The starting design was an antibody Fv modelled against a putative Se/S carrier protein-like domain-containing protein from a Fermentibacteria bacterium. All structures and binding effects here were predicted by computer, and none was measured in a laboratory.

Target sequence: MADHLYMIFKSMTHVLSAERTARKSGIFCRMVPIPREISTDCGMCISVKTQDGPAFLDAVKEKGLEPERVEEHEGSGPKSRCYYS

Starting Fv: VH: DVQLQESGPSLVKPSQTLSLTCSVTGDSITSKHWSWIRKFPGNRLEYMGYVSDDGGALYNPSLKSRISITRDTSKNQYYLDLNSVTTEDTATYYCANRVLDYWGQGTLVTVSA VL: DIVLTQSPATLSVTPGNSVSLSCRASQSVTLLLHWYQQKSHESPRLLIKYALFLQSGIPSRFRGRGRGTRFRLSINSVETEDFGMYFCQQSLSKLYTFGGGTKLEIK

Predicted complex (target, then binder):
Amino acid sequence: MADHLYMIFKSMTHVLSAERTARKSGIFCRMVPIPREISTDCGMCISVKTQDGPAFLDAVKEKGLEPERVEEHEGSGPKSRCYYS
Amino acid sequence: DVQLQESGPSLVKPSQTLSLTCSVTGDSITSKHWSWIRKFPGNRLEYMGYVSDDGGALYNPSLKSRISITRDTSKNQYYLDLNSVTTEDTATYYCANRVLDYWGQGTLVTVSA
Amino acid sequence: DIVLTQSPATLSVTPGNSVSLSCRASQSVTLLLHWYQQKSHESPRLLIKYALFLQSGIPSRFRGRGRGTRFRLSINSVETEDFGMYFCQQSLSKLYTFGGGTKLEIK
Repeated sequence: MADHLYMIFKSMTHVLSAERTARKSGIFCRMVPIPREISTDCGMCISVKTQDGPAFLDAVKEKGLEPERVEEHEGSGPKSRCYYS
Repeated sequence: DVQLQESGPSLVKPSQTLSLTCSVTGDSITSKHWSWIRKFPGNRLEYMGYVSDDGGALYNPSLKSRISITRDTSKNQYYLDLNSVTTEDTATYYCANRVLDYWGQGTLVTVSA
Repeated sequence: DIVLTQSPATLSVTPGNSVSLSCRASQSVTLLLHWYQQKSHESPRLLIKYALFLQSGIPSRFRGRGRGTRFRLSINSVETEDFGMYFCQQSLSKLYTFGGGTKLEIK
């Protein structure tokens, strides 16, 4: 089983709301760039340790926040920053 | 400790409105989203919809013109109203939270002349 | 609608043997797939959430695996209290759907 779960939401607004909801529930998570293995889009998602995944997902779902994808991935933190210029 | 309990009639005549109540204890109804699910004879489960923590609702499109899910925050209850029932609406009806880890006991509603 | 197809419809097993139940989704649901047990005259009980995670209070003989479109529920060394219906459910859509169920019965 992978070390981390990546939670992909449809918009940055949803990502920010999900992170805030998780922190209010005492669940540690990180906002990270979406890994290239998952998407070529230059965007952000939420990374949580695998053992905290169910608690995170339950907390956001109880507030009506629905991730569009939940993926397993080996956590290494942000690999690169996306630039639009 | 969250508990849910369905109440309402066990027999409803065709063309009438099926009305059920879910009483919630151990949690405030305004803190979560709350669901109605039904199980037909033959073990088919159907998600009917939910009422959200702010009072809005989402309905199964197959039921959209017939279903209403509402709540009364002062009584800590939420409700299912299903209009114009037929014998095809005979089922066991469950209330549950949105995550579906807390369920009521279920109530069998038979639609029969 | 996301259609979940469970197989087999009925699975007969002698207590002590192990079984595996299948759920196939008509499109990828990633890990947003859950398993329930329902015994006669009882409400559904959540066994496995998010495909892989055992719900608190559920015996460790239950195991979920899979992702995307193909999922399995395993029961190692079936006990007499395990007989009943098993359903999968997806939560990718706000409109949840359930599989048609697998009946686990004594051989």

With each chain numbered sequentially, the Fv sat across the target helix carrying Pro54 to Lys63 and the strand carrying Glu68 to Glu72. Light-chain Lys49, Tyr50 and Phe53 covered the beginning of the helix, while light-chain Thr30, Leu31 and Leu32 gathered around target Val70. Heavy-chain CDR-H1 and CDR-H3 met the far end of the helix near target Glu62.

## Variant 1

Heavy-chain R98G + light-chain F53L made predicted binding much weaker. Arg98 had formed a salt bridge with target Glu66 and rested against Lys61, while Phe53 had touched target Met1, Leu5, Thr50 and Pro54. The variant could not be placed reliably, but losing the charge pair, the broad aromatic surface or both could explain the drop.

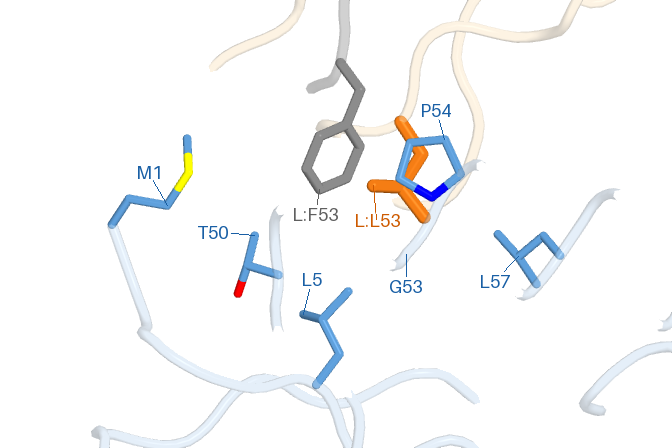
Light-chain F53L is shown near target Met1, Leu5, Thr50 and Pro54, with the old side chain gray, the new one orange and target residues blue. Throughout, dashed lines are the polar contacts of just the one model drawn; the text follows the consensus of the predictions, so the two can differ.

## Variant 2

The predicted effect of heavy-chain R98G + light-chain T30A was negative. Besides removing the arginine again, this shortened Thr30, which had lain against target Arg69 and Val70 and hydrogen-bonded to the Val70 backbone. Alanine has no hydroxyl to offer a strand's backbone. With no dependable pose, that explanation remained an inference.

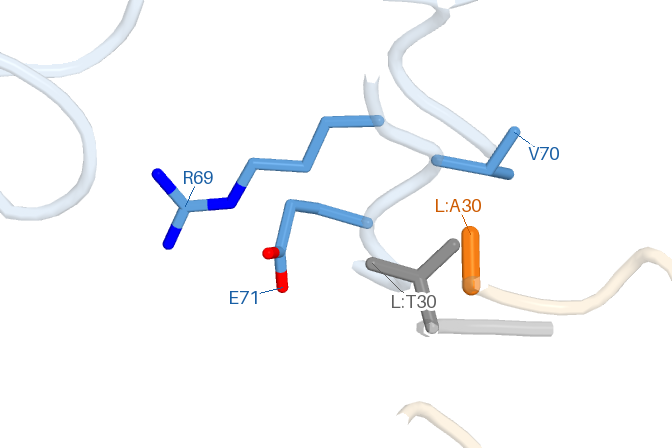
Light-chain T30A is shown beside target Arg69, Val70 and Glu71.

## Variant 3

Heavy-chain V99H + light-chain Y50I weakened predicted binding. Val99 had nestled against target Asp58, Lys61 and Glu62, and Tyr50 had covered target Pro54 and Leu57 while hydrogen-bonding to Asp58. The new binding geometry was uncertain. Histidine may have crowded the helix, and isoleucine offered neither tyrosine's flat ring nor its hydroxyl.

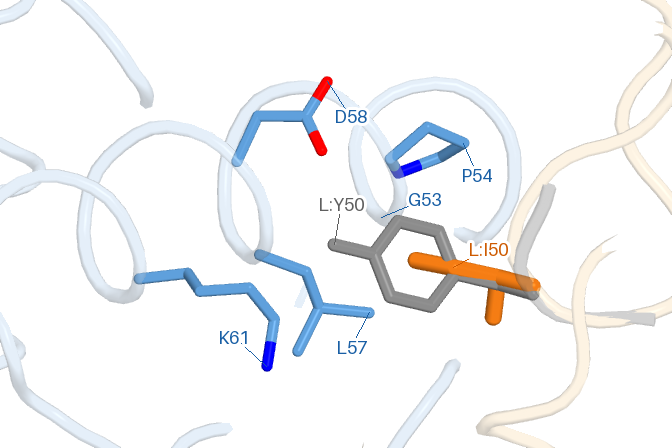
Light-chain Y50I is overlaid on the earlier design's pose, near target Pro54, Leu57 and Asp58.

## Variant 4

With heavy-chain K32G + light-chain L52R, predicted binding was stronger, and this became the running best. Arg52 kept leucine's contact with target Met1 and formed a salt bridge with Glu72, which light-chain Arg67 gave up. Gly32 only grazed target Glu62, where lysine had packed, but neighbouring heavy-chain His33 gained hydrogen bonds to Glu62, including a backbone pairing. Either the new charge pair or that closer fit may have helped.

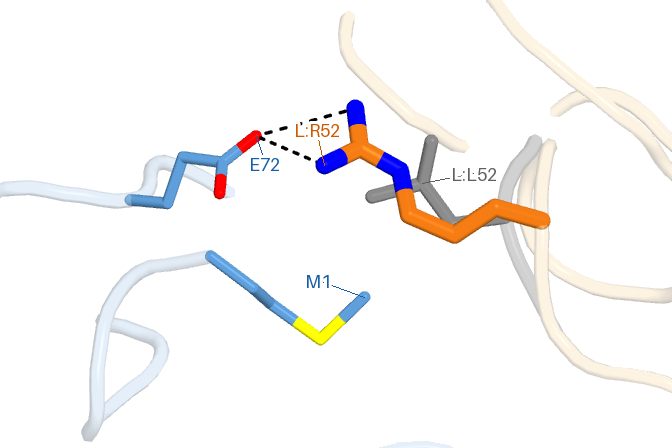
Light-chain L52R is shown with target Met1 and Glu72.

## Variant 5

Light-chain Y50V + F53I had a strongly negative predicted effect. Both rings had rested on target Pro54, with Tyr50 also reaching Leu57 and Asp58, and Phe53 reaching Thr50. No trustworthy pose emerged. Aromatic faces pack well against proline, so this patch probably needed their shape, which smaller branched side chains could not reproduce.

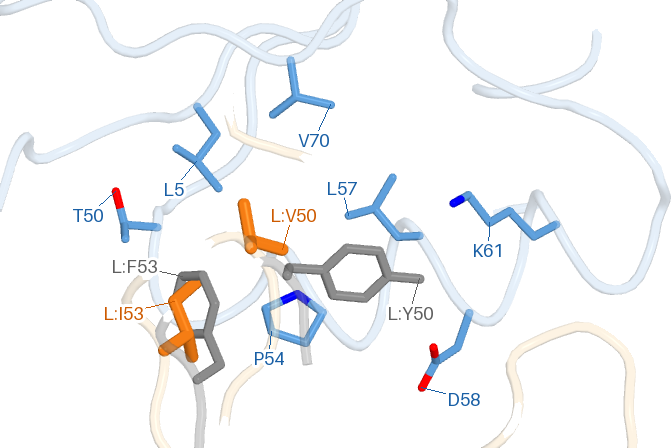
Light-chain Y50V + F53I is shown around target Thr50, Pro54, Leu57 and Asp58.

## Variant 6

Predicted binding was far weaker with light-chain L32P + Y50F. Leu32 had contacted target Val70, and Tyr50 had hydrogen-bonded to target Asp58. Phenylalanine kept the ring without the hydroxyl, while proline may have distorted CDR-L1. The complex could not be modelled with confidence, and the hydroxyl's own value stayed unresolved.

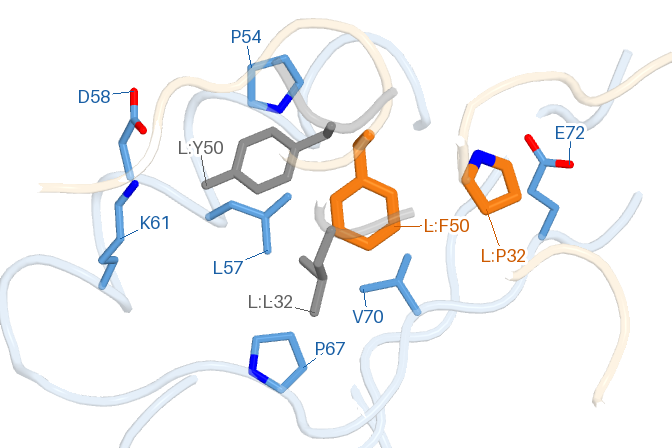
Light-chain L32P + Y50F is shown near target Pro54, Leu57, Asp58 and Val70.

## Variant 7

Heavy-chain G32H + H33F left predicted binding essentially unchanged and was not kept. His32 packed against target Glu62 and hydrogen-bonded to it, whereas Phe33 lost histidine's bonds to Glu62 and retained contact with Lys63 and Gly64. Light-chain Arg67 also recovered its salt bridge to target Glu72. The gains and losses apparently cancelled.

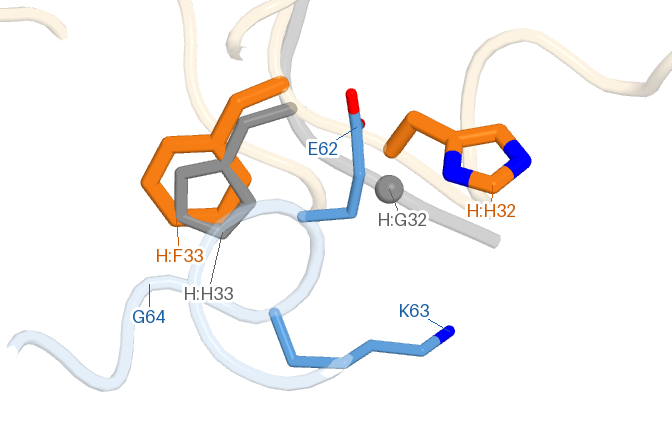
Heavy-chain G32H + H33F is shown beside target Glu62, Lys63 and Gly64.

## Variant 8

The predicted effect of heavy-chain H33Y + D101T was positive, making this the running best. Tyr33 still covered target Glu62, Lys63 and Gly64, though it kept only part of histidine's hydrogen bonding. Asp101 had sat close to target Asp58, and Thr101 made no lasting target contact. Relief of that acid-to-acid repulsion was a plausible benefit, although the tyrosine could also have contributed.

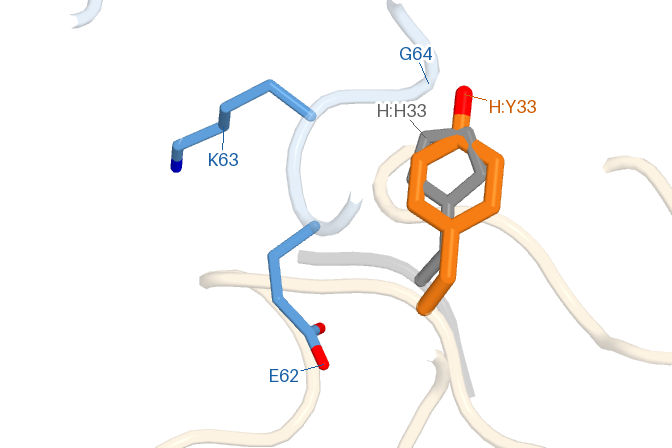
Heavy-chain H33Y is shown against target Glu62, Lys63 and Gly64.

## Variant 9

Heavy-chain G32K + light-chain S91N strengthened predicted binding, and both mutations were carried forward. Asn91 kept serine's backbone hydrogen bond to target Lys61 and added a side-chain bond, presumably through its longer reach. The restored Lys32 again lay against target Glu62. Nearby, heavy-chain Tyr33 paired backbones with Glu62, and heavy-chain Asp53 formed a salt bridge with target Lys63. Neither mutation could be credited alone.

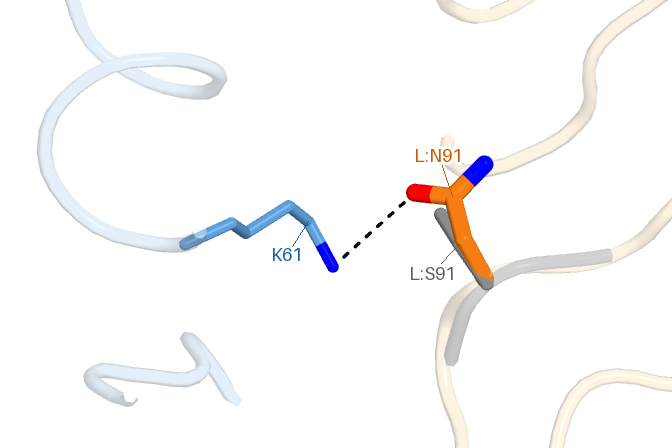
Light-chain S91N is shown with target Lys61.

## Variant 10

Heavy-chain Y33H + N97D had a roughly neutral predicted effect, so the running best stood. His33 preserved the backbone pairing with target Glu62. Asp97 replaced a hydrogen bond to that glutamate with a nearby like charge, and heavy-chain Val99 lost its backbone bond there. New packing by heavy-chain Arg98 and light-chain Arg52 may have compensated, but the contacts did not clearly explain the tolerance.

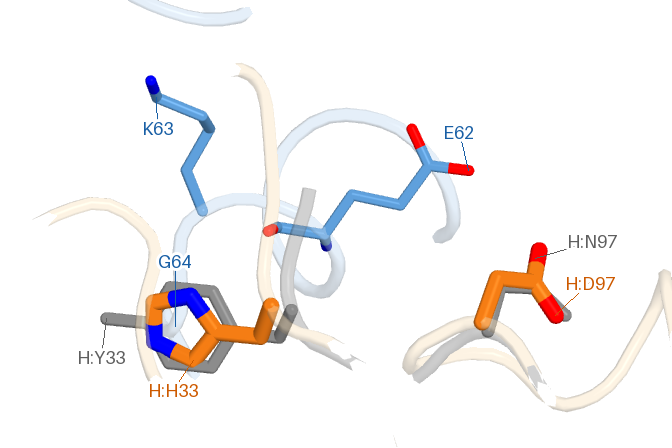
Heavy-chain Y33H + N97D is shown near target Glu62, Lys63 and Gly64.

## Variant 11

With heavy-chain V99A + light-chain L92F, predicted binding was weaker. Ala99 kept its contact with target Asp58 and its backbone bond to Glu62, but lost valine's packing against Lys61 and Glu62. Phe92 merely brushed target Pro67 and Glu68, whereas leucine had rested on Glu68. Looser packing at either site may have mattered, as may the lost salt bridge from light-chain Arg67 to target Glu72.

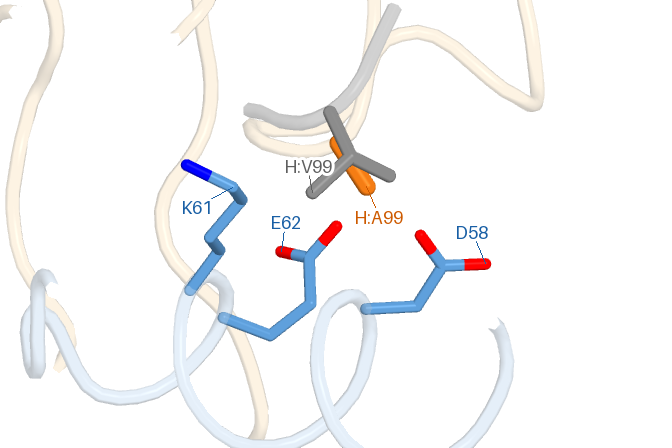
Heavy-chain V99A is shown beside target Asp58, Lys61 and Glu62.

## Variant 12

Light-chain T30V + Y50H gave much weaker predicted binding. Val30 still touched target Val70 but could not hydrogen-bond to its backbone. His50 stayed on target Pro54 and Leu57 while losing the bond to Asp58 and contact with Lys61. The heavy chain also lost contacts with target Glu62 and Lys63. Roughly similar shapes seemed insufficient without the original hydroxyl groups.

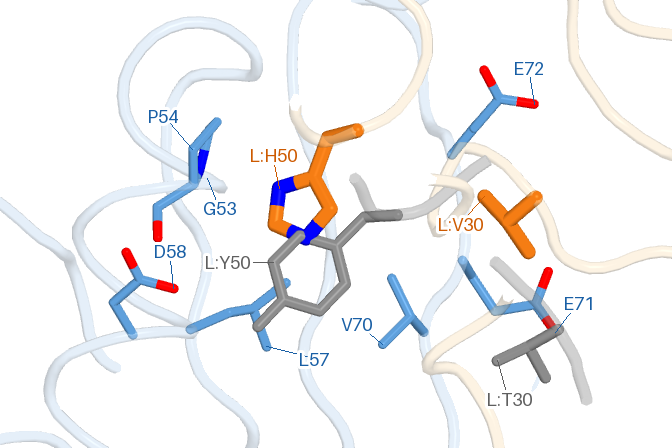
Light-chain T30V + Y50H is shown with target Pro54, Leu57, Asp58, Val70 and Glu72.

## Variant 13

For heavy-chain K32G + Y33G, the predicted effect was negative. Gly32 scarcely reached target Glu62, and Gly33 kept a backbone bond to it but lost the backbone pairing and all packing across Glu62, Lys63 and Gly64. Since Gly32 had featured in earlier running bests, the missing ring or the flexibility of adjacent glycines seemed the likelier cause.

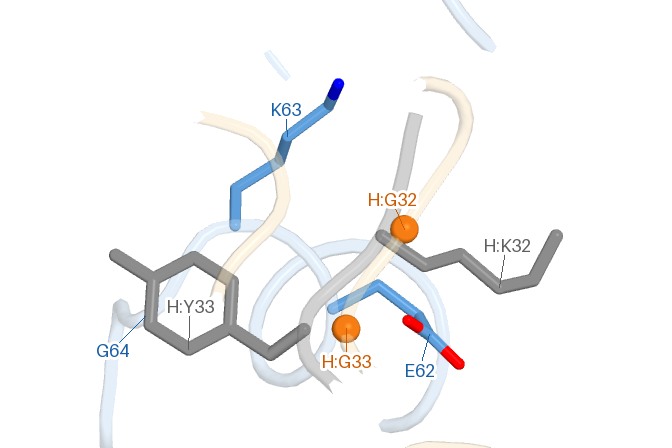
Heavy-chain K32G + Y33G is shown near target Glu62, Lys63 and Gly64.

## Variant 14

Heavy-chain S31W + light-chain L31R weakened predicted binding sharply. Trp31 retained the backbone bond to target Lys63, while Arg31 exchanged leucine's packing on target Val70 for a salt bridge with Glu72. Heavy-chain Lys32 gained a salt bridge to target Glu62, but heavy-chain Tyr33 lost contacts there and heavy-chain Asp53 lost its bridge to Lys63. The added charge pairs apparently could not offset these losses.

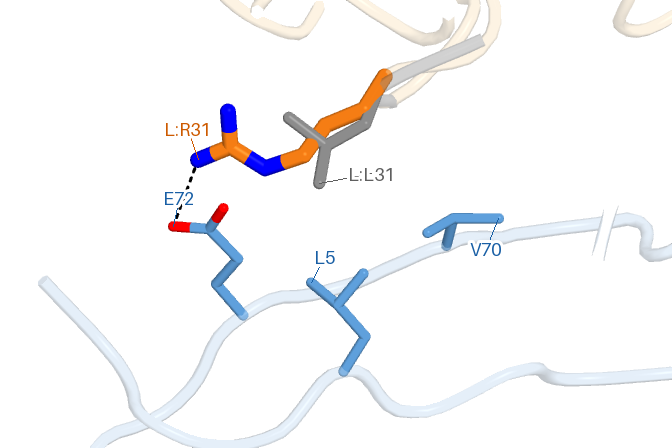
Light-chain L31R is shown among target Leu5, Val70 and Glu72.

## Variant 15

Predicted binding was weaker with heavy-chain V99I + light-chain T30S. Ile99 touched the same helix residues as valine but lost the backbone bond to target Glu62, and heavy-chain Tyr33 lost its hold on Glu62 too. Ser30 kept the bond to target Val70 but no longer reached Arg69. Adding or removing a single methyl group may have been enough to disturb these close fits.

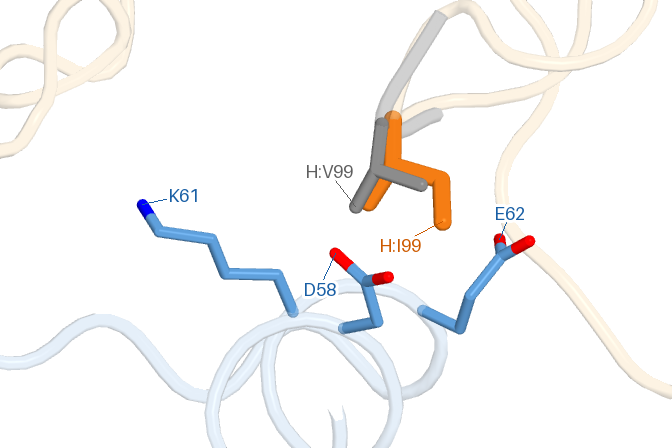
Heavy-chain V99I is shown against target Asp58, Lys61 and Glu62.

## Variant 16

Light-chain R52Q + N91D had a large negative predicted effect. Gln52 touched target Met1 but gave up the salt bridge to Glu72, while Asp91 gained a bridge to target Lys61. Heavy-chain contacts with target Glu62 and Lys63 also thinned. Both mutations made the Fv more negative, which may have suited this acidic surface poorly despite the local charge pair.

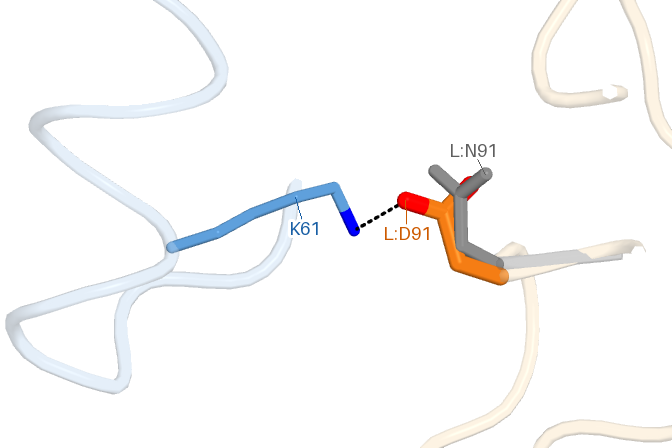
Light-chain N91D is shown with target Lys61.

## The resulting design

Variant 9 was the overall best, with far stronger predicted binding than the start. It carried heavy-chain H33Y + D101T and light-chain L52R + S91N, with heavy-chain position 32 back at its original lysine.

Final Fv: VH: DVQLQESGPSLVKPSQTLSLTCSVTGDSITSKYWSWIRKFPGNRLEYMGYVSDDGGALYNPSLKSRISITRDTSKNQYYLDLNSVTTEDTATYYCANRVLTYWGQGTLVTVSA VL: DIVLTQSPATLSVTPGNSVSLSCRASQSVTLLLHWYQQKSHESPRLLIKYARFLQSGIPSRFRGRGRGTRFRLSINSVETEDFGMYFCQQNLSKLYTFGGGTKLEIK

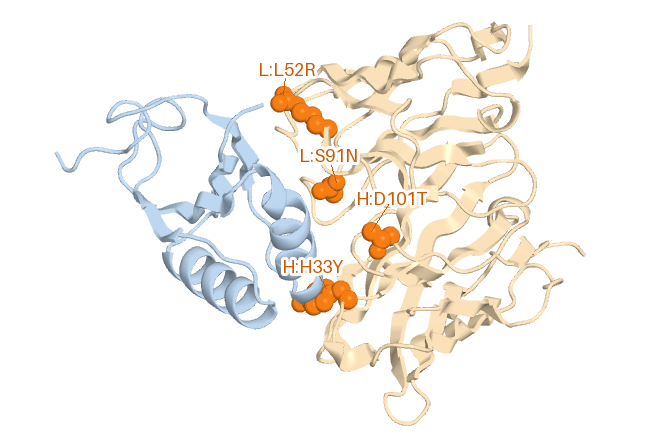
The whole final complex is shown with the target pale blue, the binder pale orange and side chains that differ from the start as orange spheres.

Because mutations came in pairs, preferences at single positions remained inferences. On the light chain, the predictions favored aromatic Tyr50 and Phe53 over target Pro54, with the tyrosine hydroxyl reaching Asp58. They also favored Thr30 for bonding to the target Val70 backbone, hydrophobic Leu31 and Leu32 around that valine, positive Arg52 near target Glu72, and neutral, polar Asn91 at target Lys61.

On the heavy chain, the predictions favored backbone hydrogen bonding to target Glu62, supported by a ring at position 33 and a valine-sized side chain at 99, along with Arg98 facing target Glu66 and an uncharged residue at 101. They argued against replacing the interface rings with aliphatic residues or glycine, removing hydroxyls that bonded to the target, and trading established contacts for a new salt bridge.